Scientist: A helix tryptophan sits amid the site this antibody Fv addresses on an endonuclease from the Parcubacteria group.

The target is: MFFVYIIENNNGKLYIGQTYNLEKRILGHNELGKGYTSKFRPWKLVYSEKFDSRKEAMEREKYLKTGVGREWIKDNIKRA

The starting Fv is: VH: EVQLVQSGAEVKKPGESLKISCKGSGYNFTYSLVGWVRQMPGKGLEWMGFIDVYNSKTNYAPSFQGQVTISADKSISTAYLQWSSLKASDTAMYYCARLKYEVQQWVLTSWGQGTLVTVSS VL: DIQMTQSPSSLSASVGDRVTITCRASQSIGRNLAWYQQKPGKAPKLLIYAADKLESGVPSRFSGSGSGTDFTLTISSLQPEDFATYYCQQEENGLFTFGQGTKVEIK

Modelled complex:
């Protein structure tokens, strides 16, 4: 089971990622991780999708990171 | 104003084909998701499935997989529901609706007026 | 598949009554529960999403509550325009499931 997810911070910044454990990954973004997203806390989950295959999850993540994917997010996912 | 306008009522015989339409306006239809809901006479609402208009990917409810075809033409902001061979049990009201993701679920925020399909000998 | 069971199937009430409708999911759905109103001859209309959040333009006499498996729609003071059928709905991975409906009739 693979998840493609979108998190949003208080300034409207989006981060798109993939994980096999959604709860653990979001905890990492908000509390435990030291990477890029730690500079822009806090984050909230605004969208997720489940996939049975890693390949499909990777393809979806790649799509959502494109300009067309960002328009899809804007039109379908209620934000702030 | 978001609007979904459906094609008119249909009276058909068993075995005939049918394609009904749902035209969206007042929002960016190209990136939208459109769902279909059946309501048999005097009965509740039944989910049939949806289409992601941009990439034409469909998601059918299990009981409707292989029974109907959902499609869209983004150049004219229109989604379709189609049967290759109608049955009397297909007699129902059919609604289209716009999907939006609210909090952590998809919901149906705007609905068409419905298309009554009557299938009888 | 998740099953949604509404209770009661129908009820009769007078203008001004407090009306309570319940919806039960066969497994936990968190707070991912919506309510729709359908008047005779008309399309359904979204009332409540995320268990307790009112859709824009919905009168404040409507409220929702619950989480997990048990959910409630309440109309605090029934109005003539509220005589309708009410449906709960859950969604998981693009699969929508509706309750069977609760018809609210004039007494």
């Amino acid at each position: 089971m693979f998840f493609v997810y979108i998190i949003e911070n208080n300034n409207g910044k989006l981060y798109i990622g993939q994980t096999y454990n959604l709860e653990k990954r979001i905890l990492g973004h908000n509390e435990l991780g030291k990477g890029y997203t730690s500079k822009f806390r806090p984050w909230k989950l605004v969208y997720s999708e489940k996939f049975d295959s890693r390949k499909e999850a990777m393809e979806r993540e790649k799509y959502l990171k494109t300009g067309v994917g960002r328009e899809w997010i804007k039109d379908n996912i209620k934000r702030a | 104003e978001v609007q979904l306008v459906q094609s008119g009522a249909e009276v058909k015989k068993p075995g005939e084909s049918l394609k009904i339409s749902c035209k969206g306006s007042g929002y960016n239809f190209t990136y939208s998701l459109v769902g279909w809901v059946r309501q048999m006479p005097g009965k509740g609402l039944e989910w049939m499935g949806f289409i992601d208009v941009y990439n034409s990917k469909t998601n059918y409810a299990p009981s409707f997989q292989g029974q109907v075809t959902i499609s869209a033409d983004k150049s004219i902001s229109t989604a379709y529901l189609q049967w290759s061979s109608l049955k009397a049990s297909d007699t129902a009201m059919y609604y289209c609706a716009r999907l939006k993701y609210e909090v952590q679920q998809w919901v149906l925020t705007s609905w068409g007026q419905g298309t009554l399909v009557t299938v009888s000998s | 598949d998740i099953q949604m069971t509404q209770s009661p199937s129908s009820l009769s009430a007078s203008v001004g009554d407090r009306v309570t409708i319940t919806c039960r999911a066969s497994q936990s759905i968190g707070r991912n529960l919506a309510w729709y109103q359908q008047k005779p001859g008309k399309a359904p209309k979204l009332l409540i999403y995320a268990a307790d959040k009112l859709e824009s333009g919905v009168p404040s006499r409507f409220s929702g509550s619950g989480s997990g498996t048990d959910f409630t729609l309440t109309i605090s003071s029934l109005q003539p325009e509220d005589f309708a059928t009410y449906y709960c709905q859950q969604e998981e991975n693009g699969l929508f499931t509706f309750g069977q409906g609760t018809k609210v009739e004039i007494k």

Colleague: Every structure and every swap's effect here comes from computer prediction, not measurement. Numbering runs sequentially along each chain, and binder residues are labelled heavy or light.

Scientist: Heavy D52 hydrogen-bonds to that tryptophan, target W72. Does heavy D52N gain or lose affinity?

Colleague: It loses predicted affinity, so the starting design remains the current lead. No reliable pose emerges, but the neutral amide may accept the indole's hydrogen bond less well than a carboxylate.

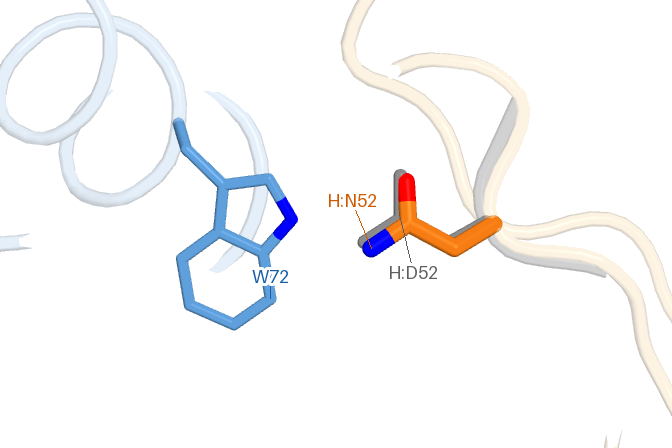
Heavy D52N overlaid on the earlier pose, with the old side chain gray, the new one orange and target W72 blue. In every panel, a dashed line is a polar contact in that particular model; the description keeps to bonds found in a majority of the models.

Scientist: Take heavy N28D with L33F. The asparagine grazes target D75, and the leucine rests against target W72. This design and the current lead bind about equally: true or false?

Colleague: False; it is predicted to bind worse. Its placement is uncertain, though repulsion from target D75 or crowding at target W72 could contribute.

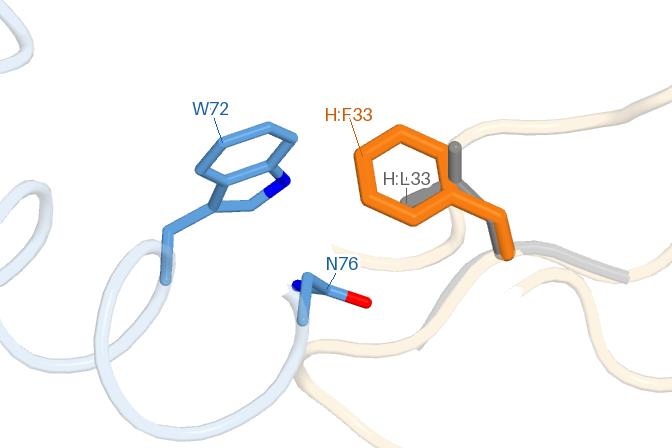
Heavy L33F overlaid on the earlier pose, beside target W72 and N76.

Scientist: Do heavy K100R and Q104L make a weaker binder? The lysine brushes target D75 and N76; the glutamine has no steady partner.

Colleague: Far stronger, in fact, by prediction, and this becomes the current lead. Heavy L104 settles against target L45 and V46, while heavy R100 only skims the surface. Heavy Y101 adds contact with target V46 and a hydrogen bond to the target S48 backbone. Covering the hydrophobic strand plausibly helps, though neither swap is isolated.

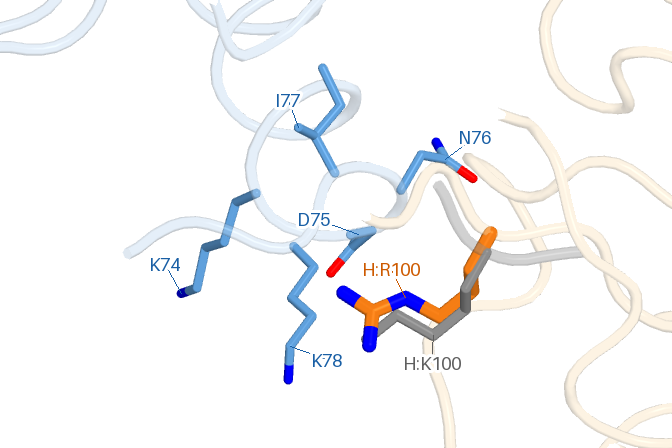
Heavy K100R near target K74 through K78.

Scientist: Consider heavy Y31E, R100T and Y101L. Heavy Y31 lies against target V68, E71 and D75, and the arginine skims nearby. Heavy Y101 contacts target V46, Y47, S48 and I77. What happens to affinity?

Colleague: Predicted affinity falls sharply, with no dependable pose. Removing both aromatic rings probably strips away much of the packing.

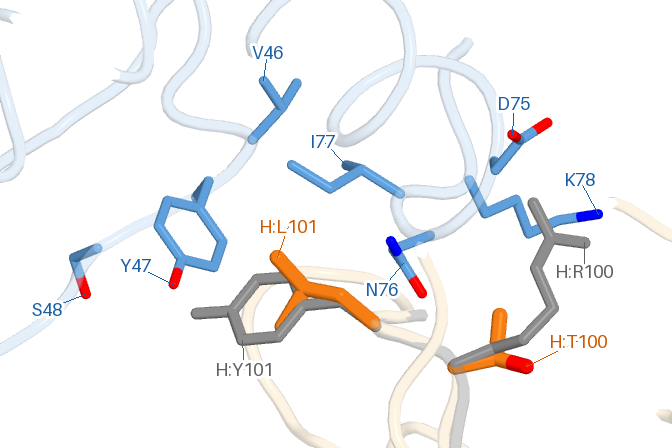
Heavy Y101L and R100T overlaid on the earlier pose, near target Y47, N76 and I77.

Scientist: Heavy N28R replaces the asparagine grazing target D75. Is it true that binding stays about equal?

Colleague: No, modelled binding is far better, making this the current lead. The arginine forms salt bridges with target E71 and D75. Reaching both acids apparently outweighs sitting near the positive target K74.

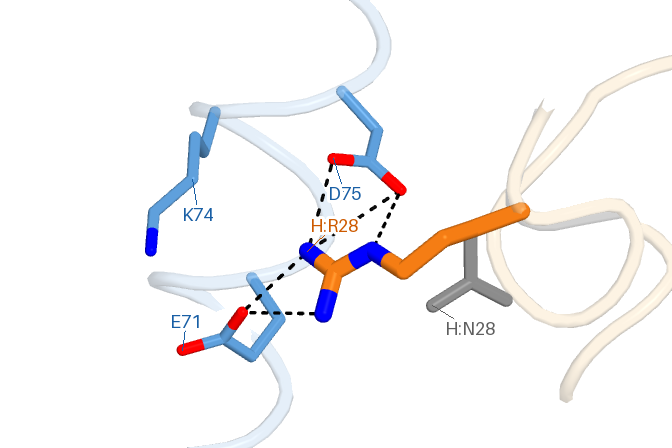
Heavy N28R with target E71, K74 and D75.

Scientist: Would heavy Y31F with light Y49F and N93L weaken binding? Heavy Y31 contacts target E71, D75 and N76. Light Y49 hydrogen-bonds to target K78, and light N93 to the target K50 backbone.

Colleague: Yes, the prediction is weaker. Heavy F31 keeps those contacts and adds target W72, but both light-chain hydrogen bonds vanish with their polar groups, which may be the cost.

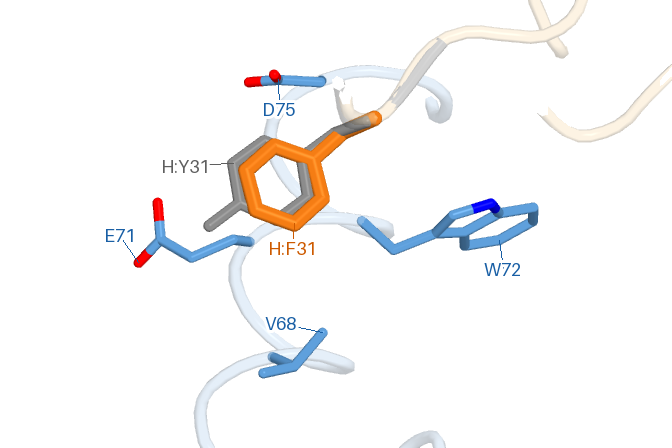
Heavy Y31F among target V68, E71, W72 and D75.

Scientist: Heavy Y31N, R100T and Y101S replace the tyrosine on the target helix, the loosely touching arginine and the tyrosine on target Y47 and I77. Gain or loss?

Colleague: A large predicted loss. Heavy N31 hydrogen-bonds to target D75, and heavy T100 meets target K78. Heavy S101 retains backbone pairing with target N76 and K78 but loses the bond to target S48, while heavy D52 loses its bond to target W72. Backbone pairing alone seems insufficient.

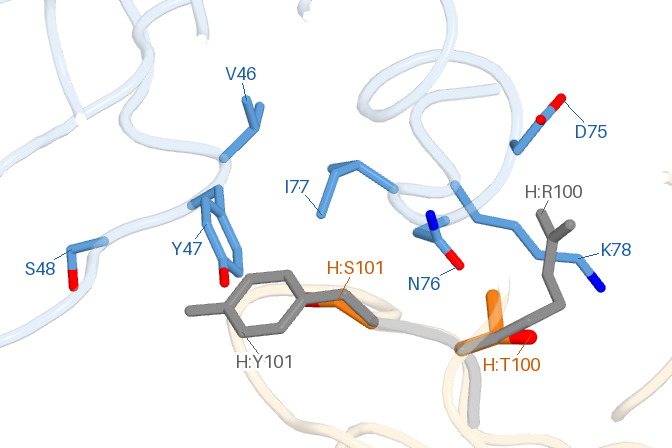
Heavy Y101S and R100T near target Y47, S48, N76 and K78.

Scientist: Heavy L104E changes the leucine covering target L45 and V46. Binding is unchanged: true or false?

Colleague: False; computed binding is worse. Glutamate finds no stable contact, and heavy Y101 loses its bond to target S48. A charge seems poorly suited to this greasy patch.

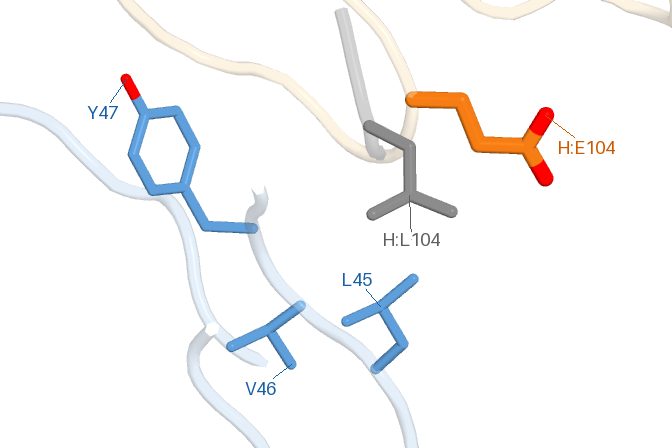
Heavy L104E beside target L45, V46 and Y47.

Scientist: I wonder whether heavy D52E, R100Y and E102I weaken it. The aspartate bonds to target W72, the arginine skims target D75 through K78, and the glutamate leans on target K78.

Colleague: They strengthen predicted binding, and all three enter the current lead. Heavy E52 keeps the hydrogen bond, packs against target W72 and makes a salt bridge with target R60, probably through its extra reach. Heavy Y100 lies against target N76 and K78, and heavy I102 against that same lysine. The credit can't be divided.

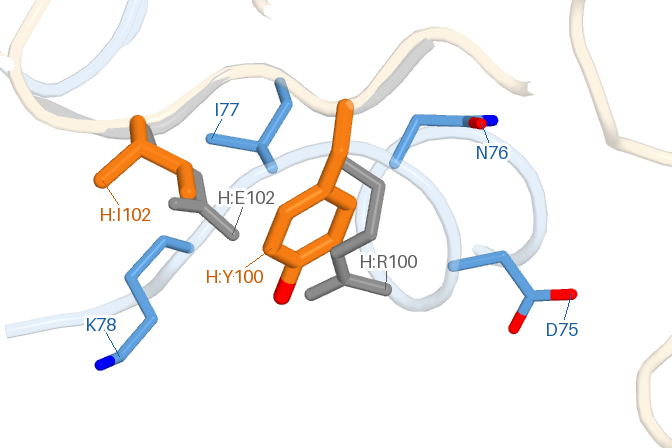
Heavy R100Y and E102I with target D75 through K78.

Scientist: Now heavy S32K, L99H and W106L. The serine and leucine brush target N76, while the tryptophan nestles against target Y47, W72 and N76. Does affinity rise or fall?

Colleague: It is predicted to fall steeply, leaving no trustworthy pose. Leucine may be too small to span strand and helix, though the other swaps could also disturb the loops.

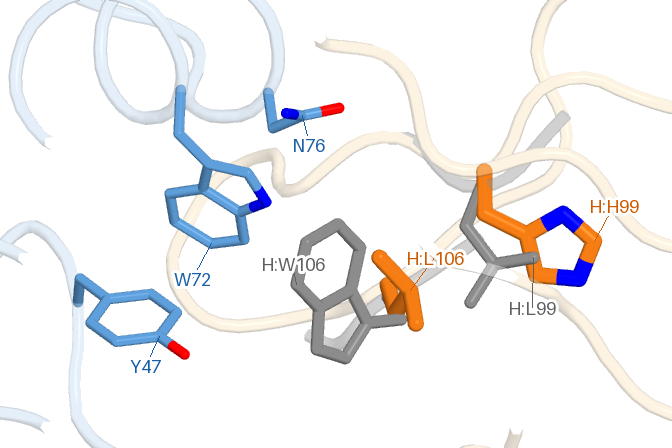
Heavy W106L and L99H near target Y47, W72 and N76.

Scientist: Heavy L33P, L99Y and L104Q replace leucines that respectively contact target W72 and N76, graze target N76, and cover target L45 and V46. Is equal binding a fair claim?

Colleague: No, expected binding is far worse. Without a credible pose, I can only suspect lost hydrophobic contact or backbone distortion from proline.

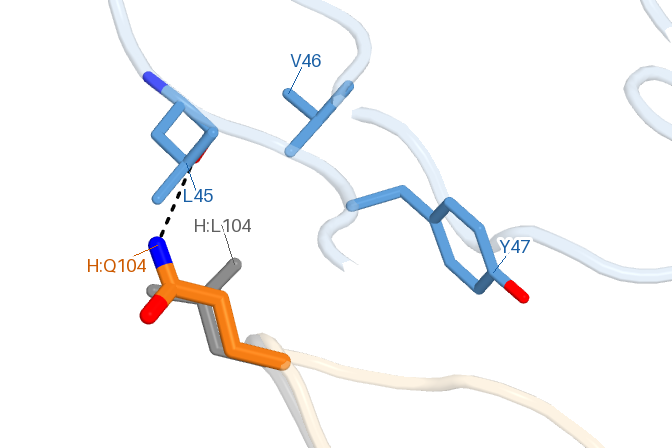
Heavy L104Q beside target L45, V46 and Y47.

Scientist: Is a design with heavy R28L, E52Q and Y101Q weaker? The arginine pairs with target E71 and D75, the glutamate with target R60 and W72, and the tyrosine contacts target Y47, S48 and I77.

Colleague: Yes, much weaker in the prediction, with its position unresolved. Neutral replacements cannot keep those salt bridges, and losing the ring may compound that.

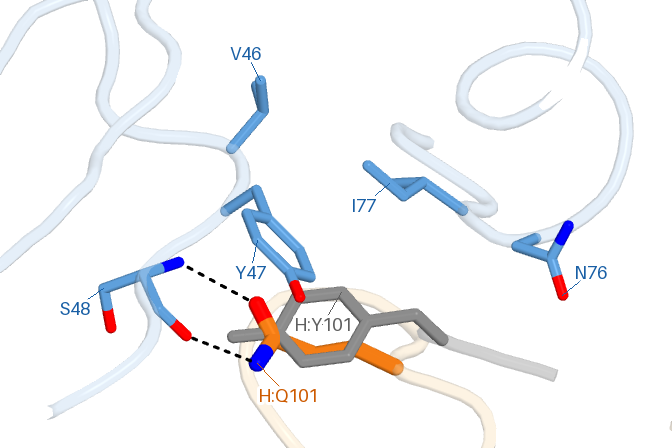
Heavy Y101Q near target Y47, S48 and I77.

Scientist: Which way do heavy N55S, Y100W and Y101D move affinity? The asparagine just reaches target R60 and Y63. Heavy Y100 rests on target N76 and K78, and heavy Y101 on target Y47 and I77.

Colleague: Computed affinity drops a long way, and no clear pose remains. Aspartate probably suits that packing surface poorly, but its effect isn't separable here.

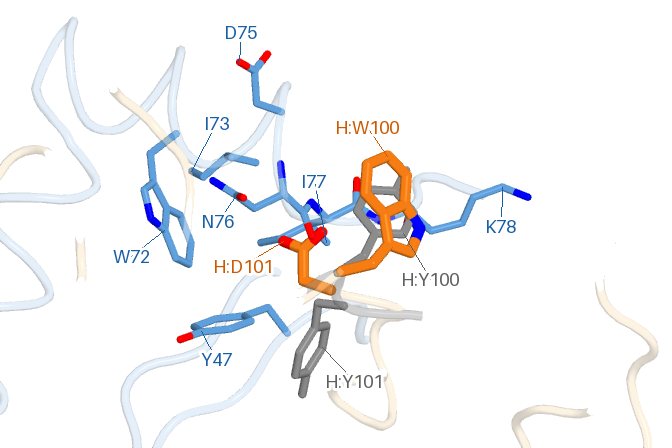
Heavy Y101D and Y100W overlaid on the earlier pose, near target Y47, N76, I77 and K78.

Scientist: Heavy R28N, I102Y and L104Y change the residues meeting the target's acid pair, its K78, and its L45 and V46. Binding holds level: true or false?

Colleague: False; it is modelled as far worse. Heavy N28 merely grazes target D75, heavy Y102 keeps target K78, and heavy Y104 keeps only target L45. The missing salt bridges are a likely cause, given what the arginine achieves as a single swap.

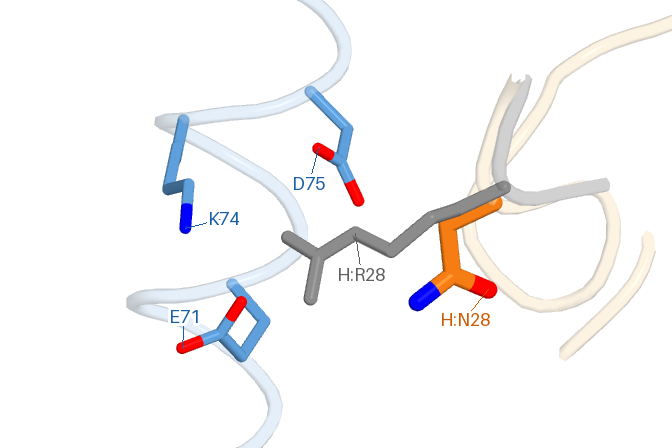
Heavy R28N with target E71, K74 and D75.

Scientist: Might heavy R28Y, N55Y and Y100Q weaken binding? They replace the arginine bridging the target acids, the asparagine near target R60 and Y63, and the tyrosine on target N76 and K78.

Colleague: Yes, greatly, according to the prediction. The new contacts are uncertain, but tyrosine cannot supply the positive charge those acids appear to favor.

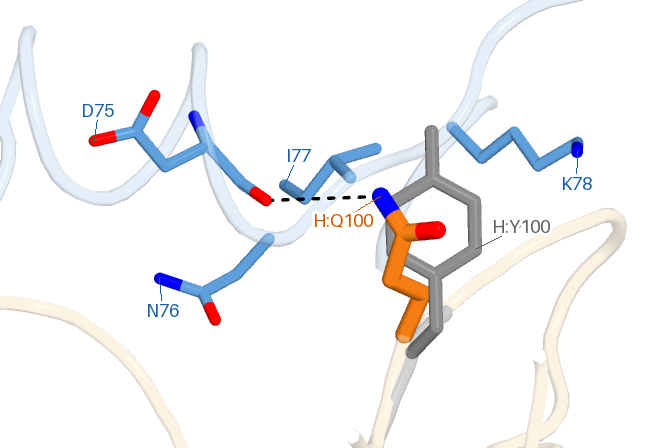
Heavy Y100Q beside target D75 through K78.

Scientist: Do heavy I102Y and L104M with light N93D gain or lose affinity? The old residues touch target K78, target L45 and V46, and target K50, respectively.

Colleague: They lose predicted affinity. Heavy Y102 keeps its contact, heavy M104 extends to target Y47 and S48, and light D93 trades a hydrogen bond to the target K50 backbone for a salt bridge. These contacts don't readily explain the loss.

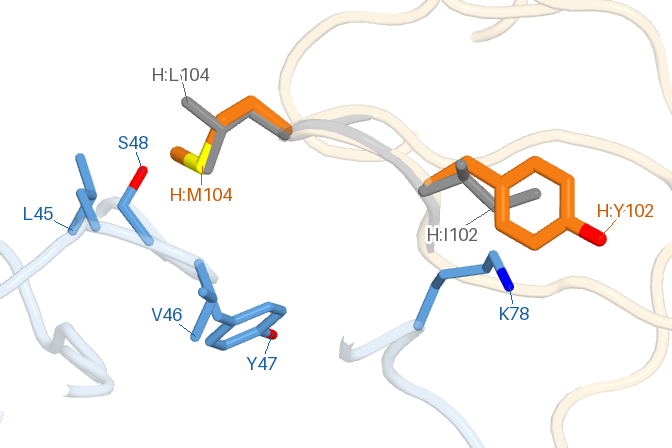
Heavy L104M and I102Y with target L45 through S48 and K78.

Scientist: Heavy L99I alters a leucine that hardly reaches target N76. Would you say the two designs bind equally?

Colleague: No, the variant is expected to bind worse. Isoleucine makes the same faint contact, so the interface offers no clear reason.

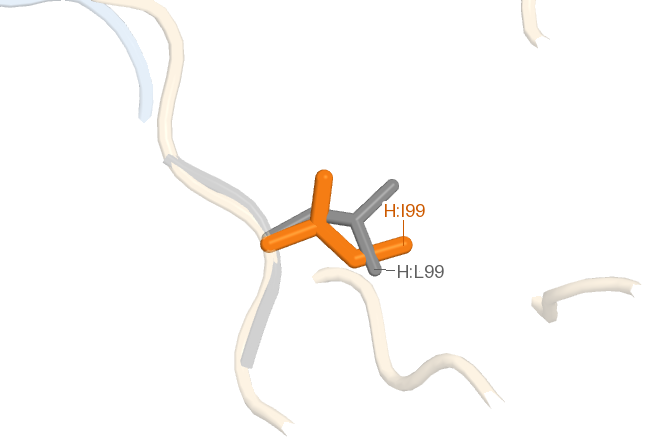
Close-up of heavy L99I.

Scientist: Which design comes out best overall?

Colleague: The one carrying heavy N28R, D52E, K100Y, E102I and Q104L. It is predicted to bind far better than the start, with a confidently modelled interface.

Its sequence is: VH: EVQLVQSGAEVKKPGESLKISCKGSGYRFTYSLVGWVRQMPGKGLEWMGFIEVYNSKTNYAPSFQGQVTISADKSISTAYLQWSSLKASDTAMYYCARLYYIVLQWVLTSWGQGTLVTVSS VL: DIQMTQSPSSLSASVGDRVTITCRASQSIGRNLAWYQQKPGKAPKLLIYAADKLESGVPSRFSGSGSGTDFTLTISSLQPEDFATYYCQQEENGLFTFGQGTKVEIK

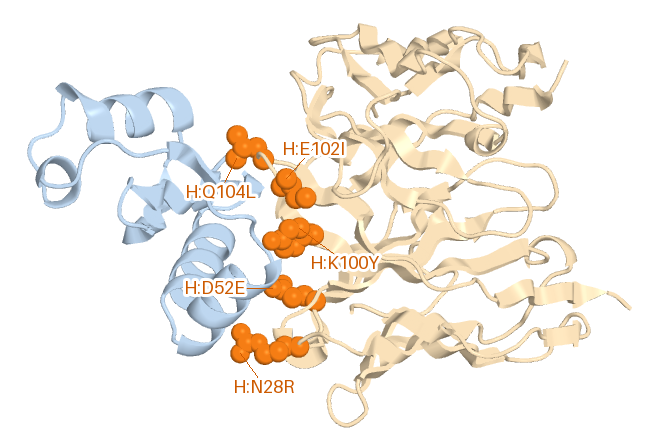
The final complex, with the target pale blue, the binder pale orange and changed side chains as orange spheres.

Scientist: So what does this target want from a binder?

Colleague: The predictions favor arginine at heavy 28 for target E71 and D75, a carboxylate at heavy 52 for target W72, and hydrophobic leucine at heavy 104 for target L45 and V46. Single swaps support each. Glutamate at heavy 52 also reaches target R60, and does well together with heavy Y100 and I102 against target K78.

On the less direct evidence of combined swaps, they favor keeping aromatic heavy Y31 on the helix, heavy Y101 and W106 against target Y47, and polar light N93 at target K50. They disfavor shrinking those rings, neutralizing the charged partners, putting an acid on the hydrophobic strand, or replacing heavy L99, however little it touches.